Nanobody design review for a halobacterial nucleotidyltransferase domain-containing protein

The target was a nucleotidyltransferase domain-containing protein from Halobacteria: MRLSETNLRRLRDLCLEHYREEESNIRSIILYGGAAKNFVGDEHEPGDFDLNVFFSDQASISSTHGRPEIIGEYDDLEVEVMRNRVPDGMSVRQYVEAQDSKRWRRIREEPIVCIYPGIKRETWE

The starting binder was this nanobody, numbered sequentially along its chain: QVQLVESGGGLVQVGGSLRLSCVVSGSIFSFNVMGWYRQAPGKRREMVADIFSSGTAYYAGSVKGRFTISRDNAKKTSYLQMNNVKPEDTGVYYCRLLSRGRYWGQGTQVTVSS

In silico complex, binder last:
Amino acid sequence: MRLSETNLRRLRDLCLEHYREEESNIRSIILYGGAAKNFVGDEHEPGDFDLNVFFSDQASISSTHGRPEIIGEYDDLEVEVMRNRVPDGMSVRQYVEAQDSKRWRRIREEPIVCIYPGIKRETWE
Amino acid sequence: QVQLVESGGGLVQVGGSLRLSCVVSGSIFSFNVMGWYRQAPGKRREMVADIFSSGTAYYAGSVKGRFTISRDNAKKTSYLQMNNVKPEDTGVYYCRLLSRGRYWGQGTQVTVSS
Repeated sequence: MRLSETNLRRLRDLCLEHYREEESNIRSIILYGGAAKNFVGDEHEPGDFDLNVFFSDQASISSTHGRPEIIGEYDDLEVEVMRNRVPDGMSVRQYVEAQDSKRWRRIREEPIVCIYPGIKRETWE
Repeated sequence: QVQLVESGGGLVQVGGSLRLSCVVSGSIFSFNVMGWYRQAPGKRREMVADIFSSGTAYYAGSVKGRFTISRDNAKKTSYLQMNNVKPEDTGVYYCRLLSRGRYWGQGTQVTVSS
């Protein structure tokens, strides 16, 4: 079954609730992985929901340096978050392009969906 | 110790109304998601409605327009107003809390009769 914009809004709100104390410091929330591919029409079923959350440098949040944080479940699938503090003066896109890990190189090559502040395909903010 | 206690279940006639309540006791994070799930015999537990601390709510398509979820943050209570009930609404209704952990109530039976 294909994910809808309503599904993405509920997923966004679940993530915002988890980080409510830092909401003013959230630059964007990006869906990637199987669920992003499903939304744009490339796959039938996601195994989980993978999010990158990008915070301003003012946030009291540390970047994730290992396993993602599991923030809850959505329809029995885990919601997993990688946290990213973006330095002042840098766009989210510039931050992503500067990342040099194997994981980030793969993520940059696959579909993404921005789900906060608005739902847009193929944009980082 | 976090505990969730449902109340308000029972027998209701088709087209009737019923109001379920769930009271959370214990210390919880102030930003949380309260919800209601239901399970009919032989079926999987399904989401009915969620409500966020902001007051934003989401509904399963099968109950949209008939059910309303609300919450009272001061009382740590969620409510599910069930209007125009149908036979397919019969099942055990479970209160759910997502608050830096997952918590479930014991369930309350709702039976819709003609």

All structures and binding effects here are model predictions, and experiments might show otherwise.

The first variant combined F29P in CDR1 with G101S in CDR3. Binder Phe29 had rested against target Glu21, while Gly101 had no lasting contact. Carrying both mutations, the binder was predicted to attach far less firmly. It had no reliable pose, so the starting design remained the template. Either mutation could have restricted the shape of its loop, but their effects were not separated.

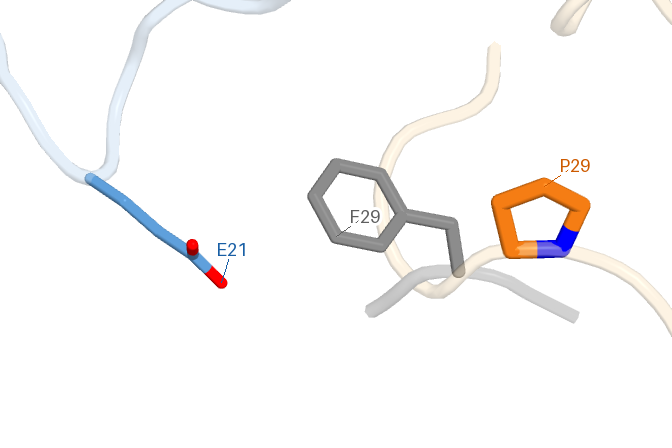
F29P beside target Glu21, with the old side chain gray, the new one orange and the target's residues blue. Only one of the repeated predictions is pictured each time, with dashes for its possible hydrogen bonds; some don't hold up in repeat predictions, and the text doesn't count them.

N32G removed the side chain of a CDR1 residue that made a backbone hydrogen bond with target Glu17. The computed result was tighter binding, and this variant became the template. Gly32 only grazed Glu17, binder Phe31 left target Arg20, and binder Tyr58 gained packing against target Thr6. A more flexible CDR1 may have let CDR2 settle better against the target's helix.

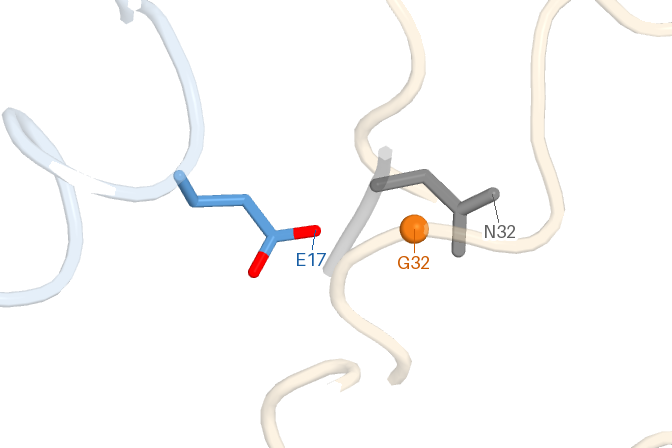
N32G beside target Glu17.

Next came S30Y in CDR1 with Y58D in CDR2. Ser30 had brushed target Arg20. Tyr58 had packed against target Thr6, Arg9, Arg10 and Asp13, hydrogen-bonding to Asp13 and the Arg9 backbone. With this pair, the model suggested, the binder might well bind far less avidly. No dependable pose emerged. Aspartate would give up the ring and bring negative charge near Asp13, a plausible cause, although S30Y may have contributed.

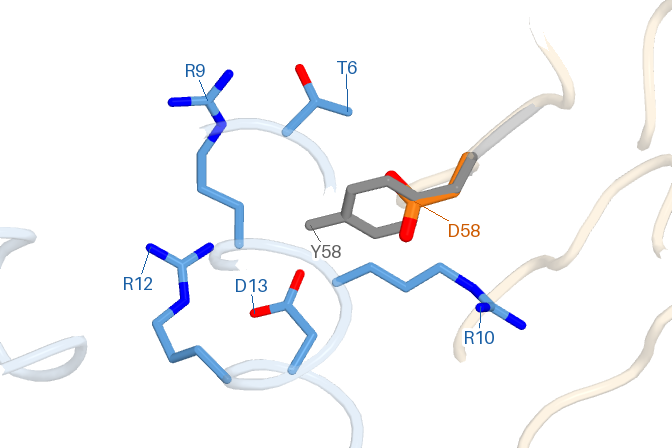
Y58D laid onto the template's pose, with target Thr6, Arg9, Arg10, Arg12 and Asp13.

S53R replaced a CDR2 serine that held target Glu17 through backbone and side-chain hydrogen bonds. Should the binder carry it, the prediction ran, its affinity would fall. Arg53 formed a salt bridge with Glu17 but also lay against target Arg20. Repulsion between the arginines and the loss of serine's hydrogen bonds probably outweighed the new bridge, and Ser53 was kept.

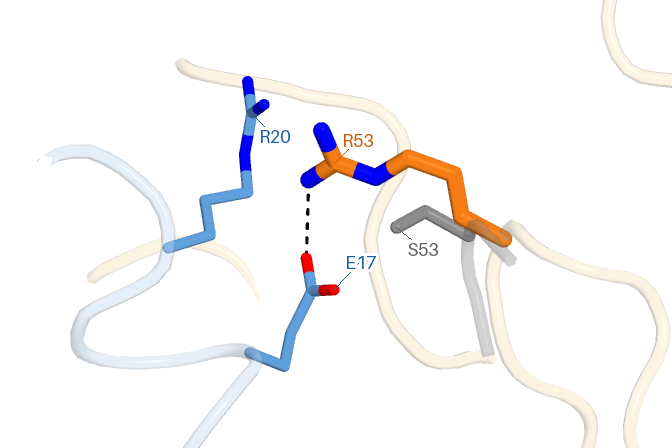
S53R beside target Glu17 and Arg20.

F52L and Y58I exchanged CDR2 rings for aliphatic side chains. Phe52 had covered target Asp13, Leu14 and Glu17, and Tyr58 the adjoining helical stretch from Thr6 to Asp13. With these mutations, the binder was expected to bind much less tightly. It could not be placed with confidence. Hydrophobicity alone apparently did not replace the broad ring faces or the tyrosine hydroxyl, though neither position was tested separately here.

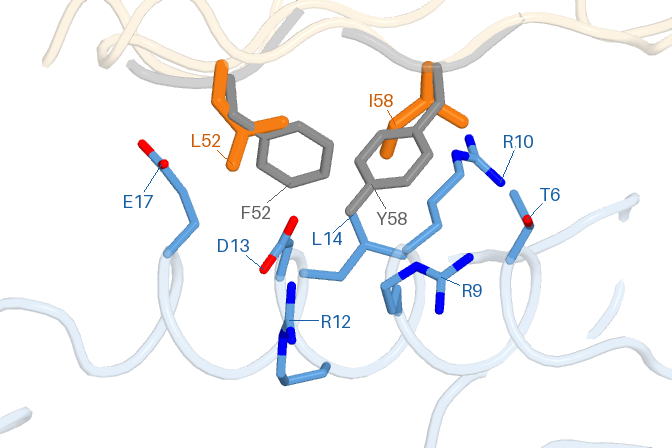
F52L and Y58I laid onto the template's pose, with target Thr6, Arg9, Arg10, Arg12, Asp13, Leu14 and Glu17.

Another variant changed the same helix-binding residues with F52Y and Y58S, and added R102M in CDR3, where Arg102 had packed and formed a salt bridge with target Glu73. Carrying all three, the binder was modelled as attaching far less firmly. It took a different pose. Tyr52 lay on target Asp57, Arg85 and Pro87 and hydrogen-bonded to the Arg85 backbone, Ser58 skimmed target Ser62 and Arg85, and Met102 met target Gln99 and Asp100. The move suggested that the hold on the original site had been lost.

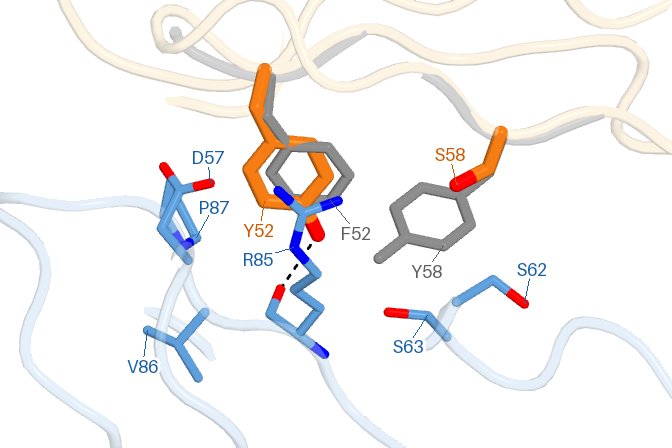
F52Y and Y58S with the old binder laid onto the new pose, near target Asp57, Ser62, Ser63, Arg85, Val86 and Pro87.

S30D and S53Y altered the serines that lightly touched target Arg20 and hydrogen-bonded to target Glu17, respectively. The computation gave much weaker binding, with no well-defined pose. Tyrosine may have been too bulky for the close approach to Glu17, but an effect of the added negative charge in CDR1 could not be excluded.

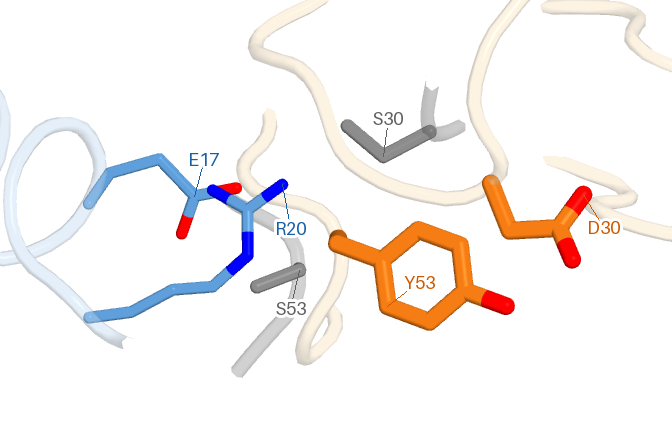
S53Y and S30D beside target Glu17 and Arg20.

Y58W alone enlarged the ring that lay along the target helix and hydrogen-bonded to its Arg9 and Asp13. With tryptophan there, the prediction was that the binder might well bind far less avidly. No convincing pose was found. Aromatic character seemed insufficient, probably because the indole has a different shape and lacks tyrosine's hydroxyl.

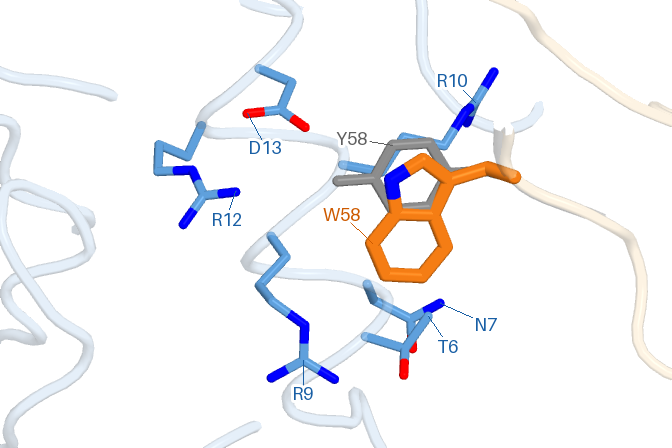
Y58W laid onto the template's pose, with target Thr6, Asn7, Arg9, Arg10, Arg12 and Asp13.

S53R was then paired with Y58M, changing the binder's hydrogen-bond partners for target Glu17 and for target Arg9 and Asp13. Were the binder to carry both, its predicted affinity would fall steeply. Its placement became uncertain. Since S53R alone had cost less and kept a pose, the further loss likely came from putting a flexible methionine in place of the phenol ring.

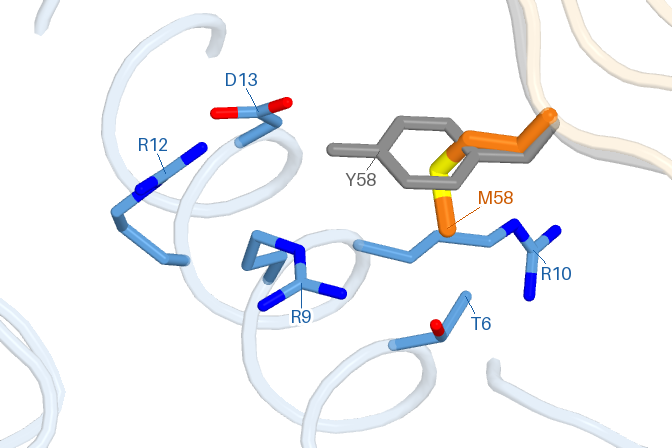
Y58M laid onto the template's pose, with target Thr6, Arg9, Arg10, Arg12 and Asp13.

S30N and F31L in CDR1 were tried with R100G in CDR3. Ser30 had faint contact with target Arg20, and neither Phe31 nor Arg100 touched the target consistently. With these mutations, the binder was expected to bind more tightly, and they joined N32G in the template. Asn30 packed against Arg20, while Leu31 and Gly100 had no regular partner. Binder framework residue Tyr37 now lay against target Glu73 and Asp75 and hydrogen-bonded to the Glu73 backbone, as binder Arg102 lost its packing and salt bridge with Glu73. The gain may have reflected the closer CDR1 contact or the new framework contacts, and no single mutation could be credited.

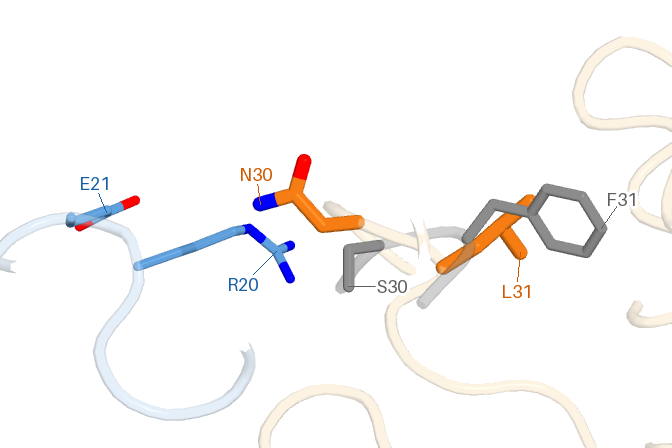
S30N and F31L beside target Arg20 and Glu21.

N30V, V33M and F52V followed. In CDR1, Asn30 had leaned on target Arg20 and Val33 on target Glu17, while Phe52 in CDR2 spanned target Arg10, Asp13, Leu14 and Glu17. Carrying this set, the binder was predicted to attach much less firmly, and it had no trustworthy pose. Val52 was probably too short to cover the same surface, although the CDR1 mutations could also have disturbed the fit.

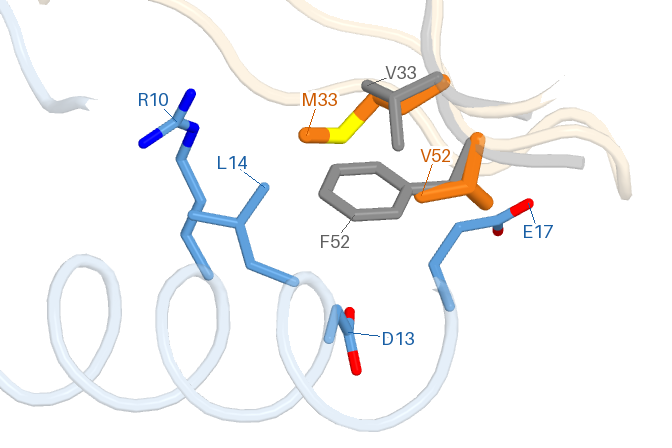
F52V and V33M laid onto the template's pose, with target Arg10, Asp13, Leu14 and Glu17.

G32D, Y58W and L98V put a mutation in each CDR. Gly32 had grazed target Glu17 and Arg20, Tyr58 had held the helix around target Arg9 and Asp13, and Leu98 had rested on Gly72 in a target strand. Computed binding for the combination was far weaker, and the pose was unresolved. Y58W had produced a large loss by itself and could have accounted for this one, leaving the other mutations hard to judge.

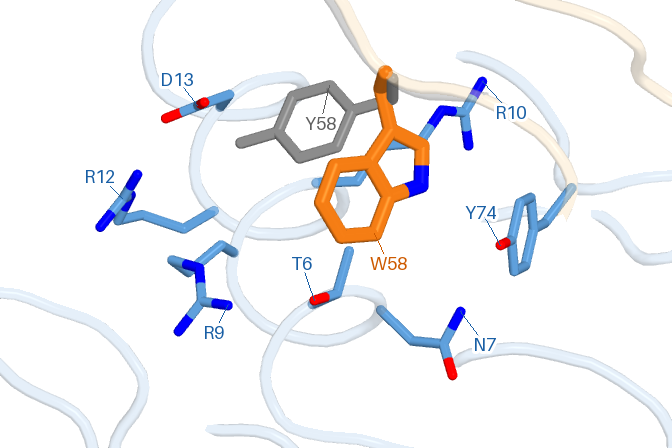
Y58W laid onto the template's pose, with target Thr6, Asn7, Arg9, Arg10, Arg12, Asp13 and Tyr74.

M34L changed a CDR1 residue with no persistent target contact. With it, the model indicated, the binder might well bind less avidly. Leu34 also stayed off the target, but binder Tyr37 lost its packing against target Glu73 as binder Arg102 regained its salt bridge there. This position usually points into a nanobody's core, so the effect may have come from altered internal packing. Met34 stayed.

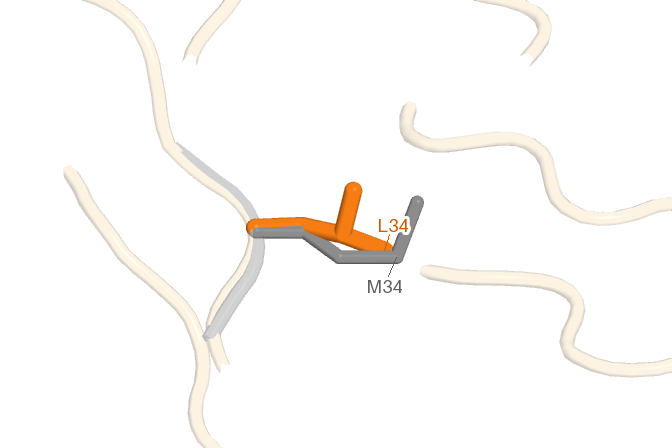
M34L, with no target residue near enough to be drawn.

F52H replaced only the CDR2 phenyl ring that lay across target Arg10, Asp13, Leu14 and Glu17. Should the binder carry histidine there, its modelled affinity would drop sharply. No clear pose remained. The smaller, more polar ring was probably a poor match for a surface made from Leu14 and the hydrocarbon portions of its charged neighbours.

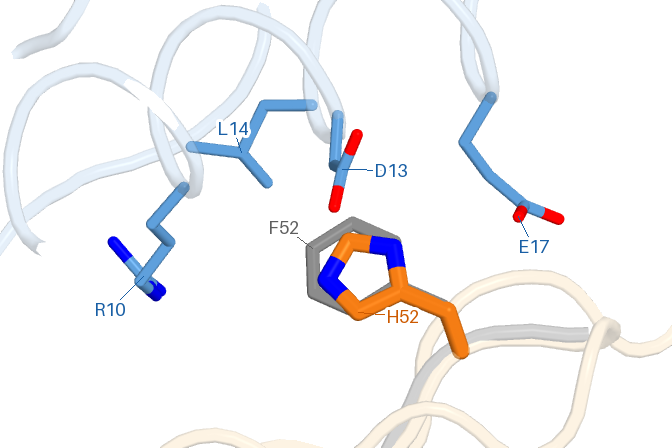
F52H laid onto the template's pose, with target Arg10, Asp13, Leu14 and Glu17.

F29P in CDR1 was next combined with S54T in CDR2. Phe29 by now only brushed target Glu21, and Ser54 had no stable contact. With this pair, the binder was expected to bind more tightly, and the variant became the template. Neither new residue engaged the target steadily, and binder Met47 lost its packing against target Tyr74, so the contacts did not explain the gain. Proline was evidently tolerated here, suggesting that its earlier result depended on G101S or on the different template.

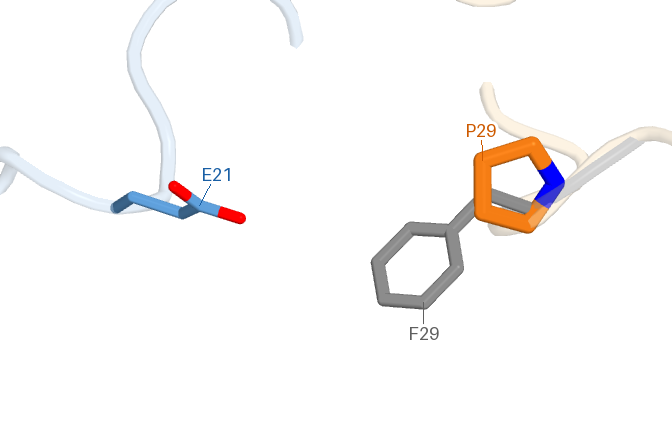
F29P beside target Glu21.

D50S removed the CDR2 carboxylate that formed a salt bridge with target Arg10. Carrying it, the binder was predicted to attach far less firmly, and the model could not settle on a pose. A short, neutral serine cannot balance arginine's charge, which pointed to this bridge as an anchor of the interface.

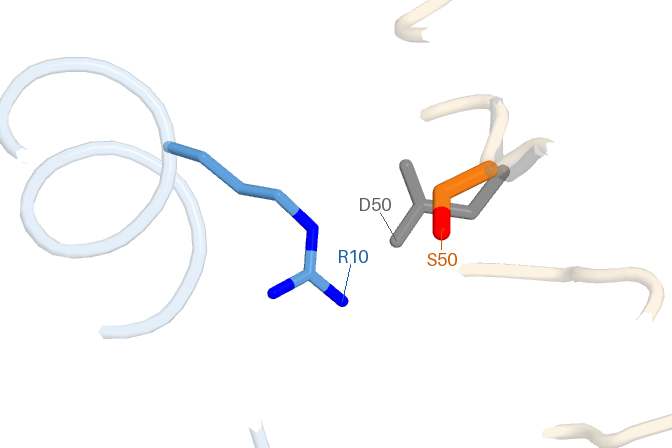
D50S laid onto the template's pose, with target Arg10.

D50T and F52Y changed both the salt-bridge partner of target Arg10 and the ring covering target Arg10, Asp13, Leu14 and Glu17. The computed outcome was much weaker binding, without a reliable pose. Loss of the charge may have been enough, as with D50S, so the effect of the added hydroxyl at position 52 remained unknown.

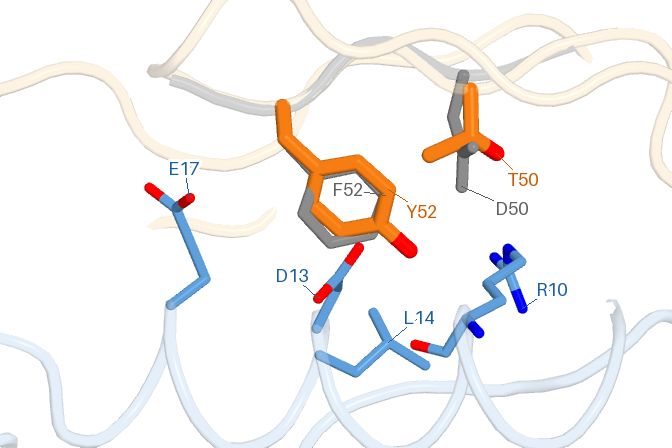
F52Y and D50T laid onto the template's pose, with target Arg10, Asp13, Leu14 and Glu17.

The best design carried F29P, S30N, F31L, N32G, S54T and R100G. It had a confidently modelled interface and was predicted to bind far better than the starting nanobody. Its sequence was: QVQLVESGGGLVQVGGSLRLSCVVSGSIPNLGVMGWYRQAPGKRREMVADIFSTGTAYYAGSVKGRFTISRDNAKKTSYLQMNNVKPEDTGVYYCRLLSGGRYWGQGTQVTVSS

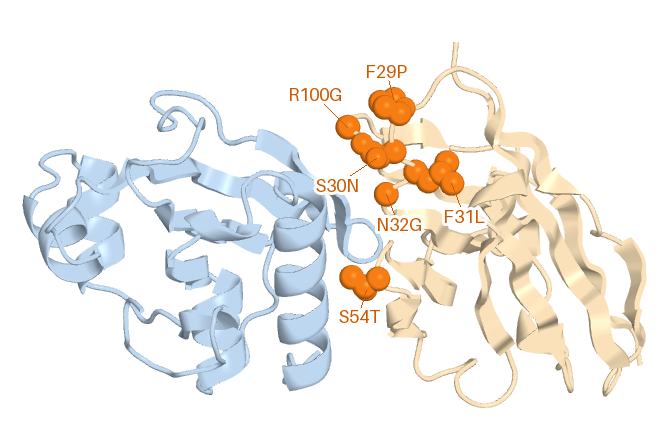
The whole final complex, with the target pale blue, the binder pale orange and the side chains that differ from the start as orange spheres.

The predictions favored a binder whose CDR2 closely matched the target helix. That meant an acidic Asp50 opposite target Arg10, a nonpolar Phe52 ring over target Leu14 and its neighbours, a small Ser53 hydrogen-bonding to target Glu17, and Tyr58 supplying both packing and hydrogen bonds at target Arg9 and Asp13. Binder Val33 and Met47 added packing against Glu17 and Arg10, respectively. On the target's strand and loop, binder Tyr37 and Arg96 engaged Glu73, binder Tyr37 and Met47 met Asp75, binder Arg44 paired with Asp76, and binder Leu98 and Arg102 lay on Gly72 and Ile70. None of these supporting positions was mutated alone.

The predicted gains came from the edges of the interface, through glycine at binder position 32 and grouped mutations of loop residues with little or no target contact. The predictions argued against neutralizing binder Asp50, making position 52 smaller or more polar, placing arginine at position 53 beside target Arg20, and exchanging Met34 for leucine. They also favored keeping tyrosine at position 58, where even another aromatic side chain fared far worse.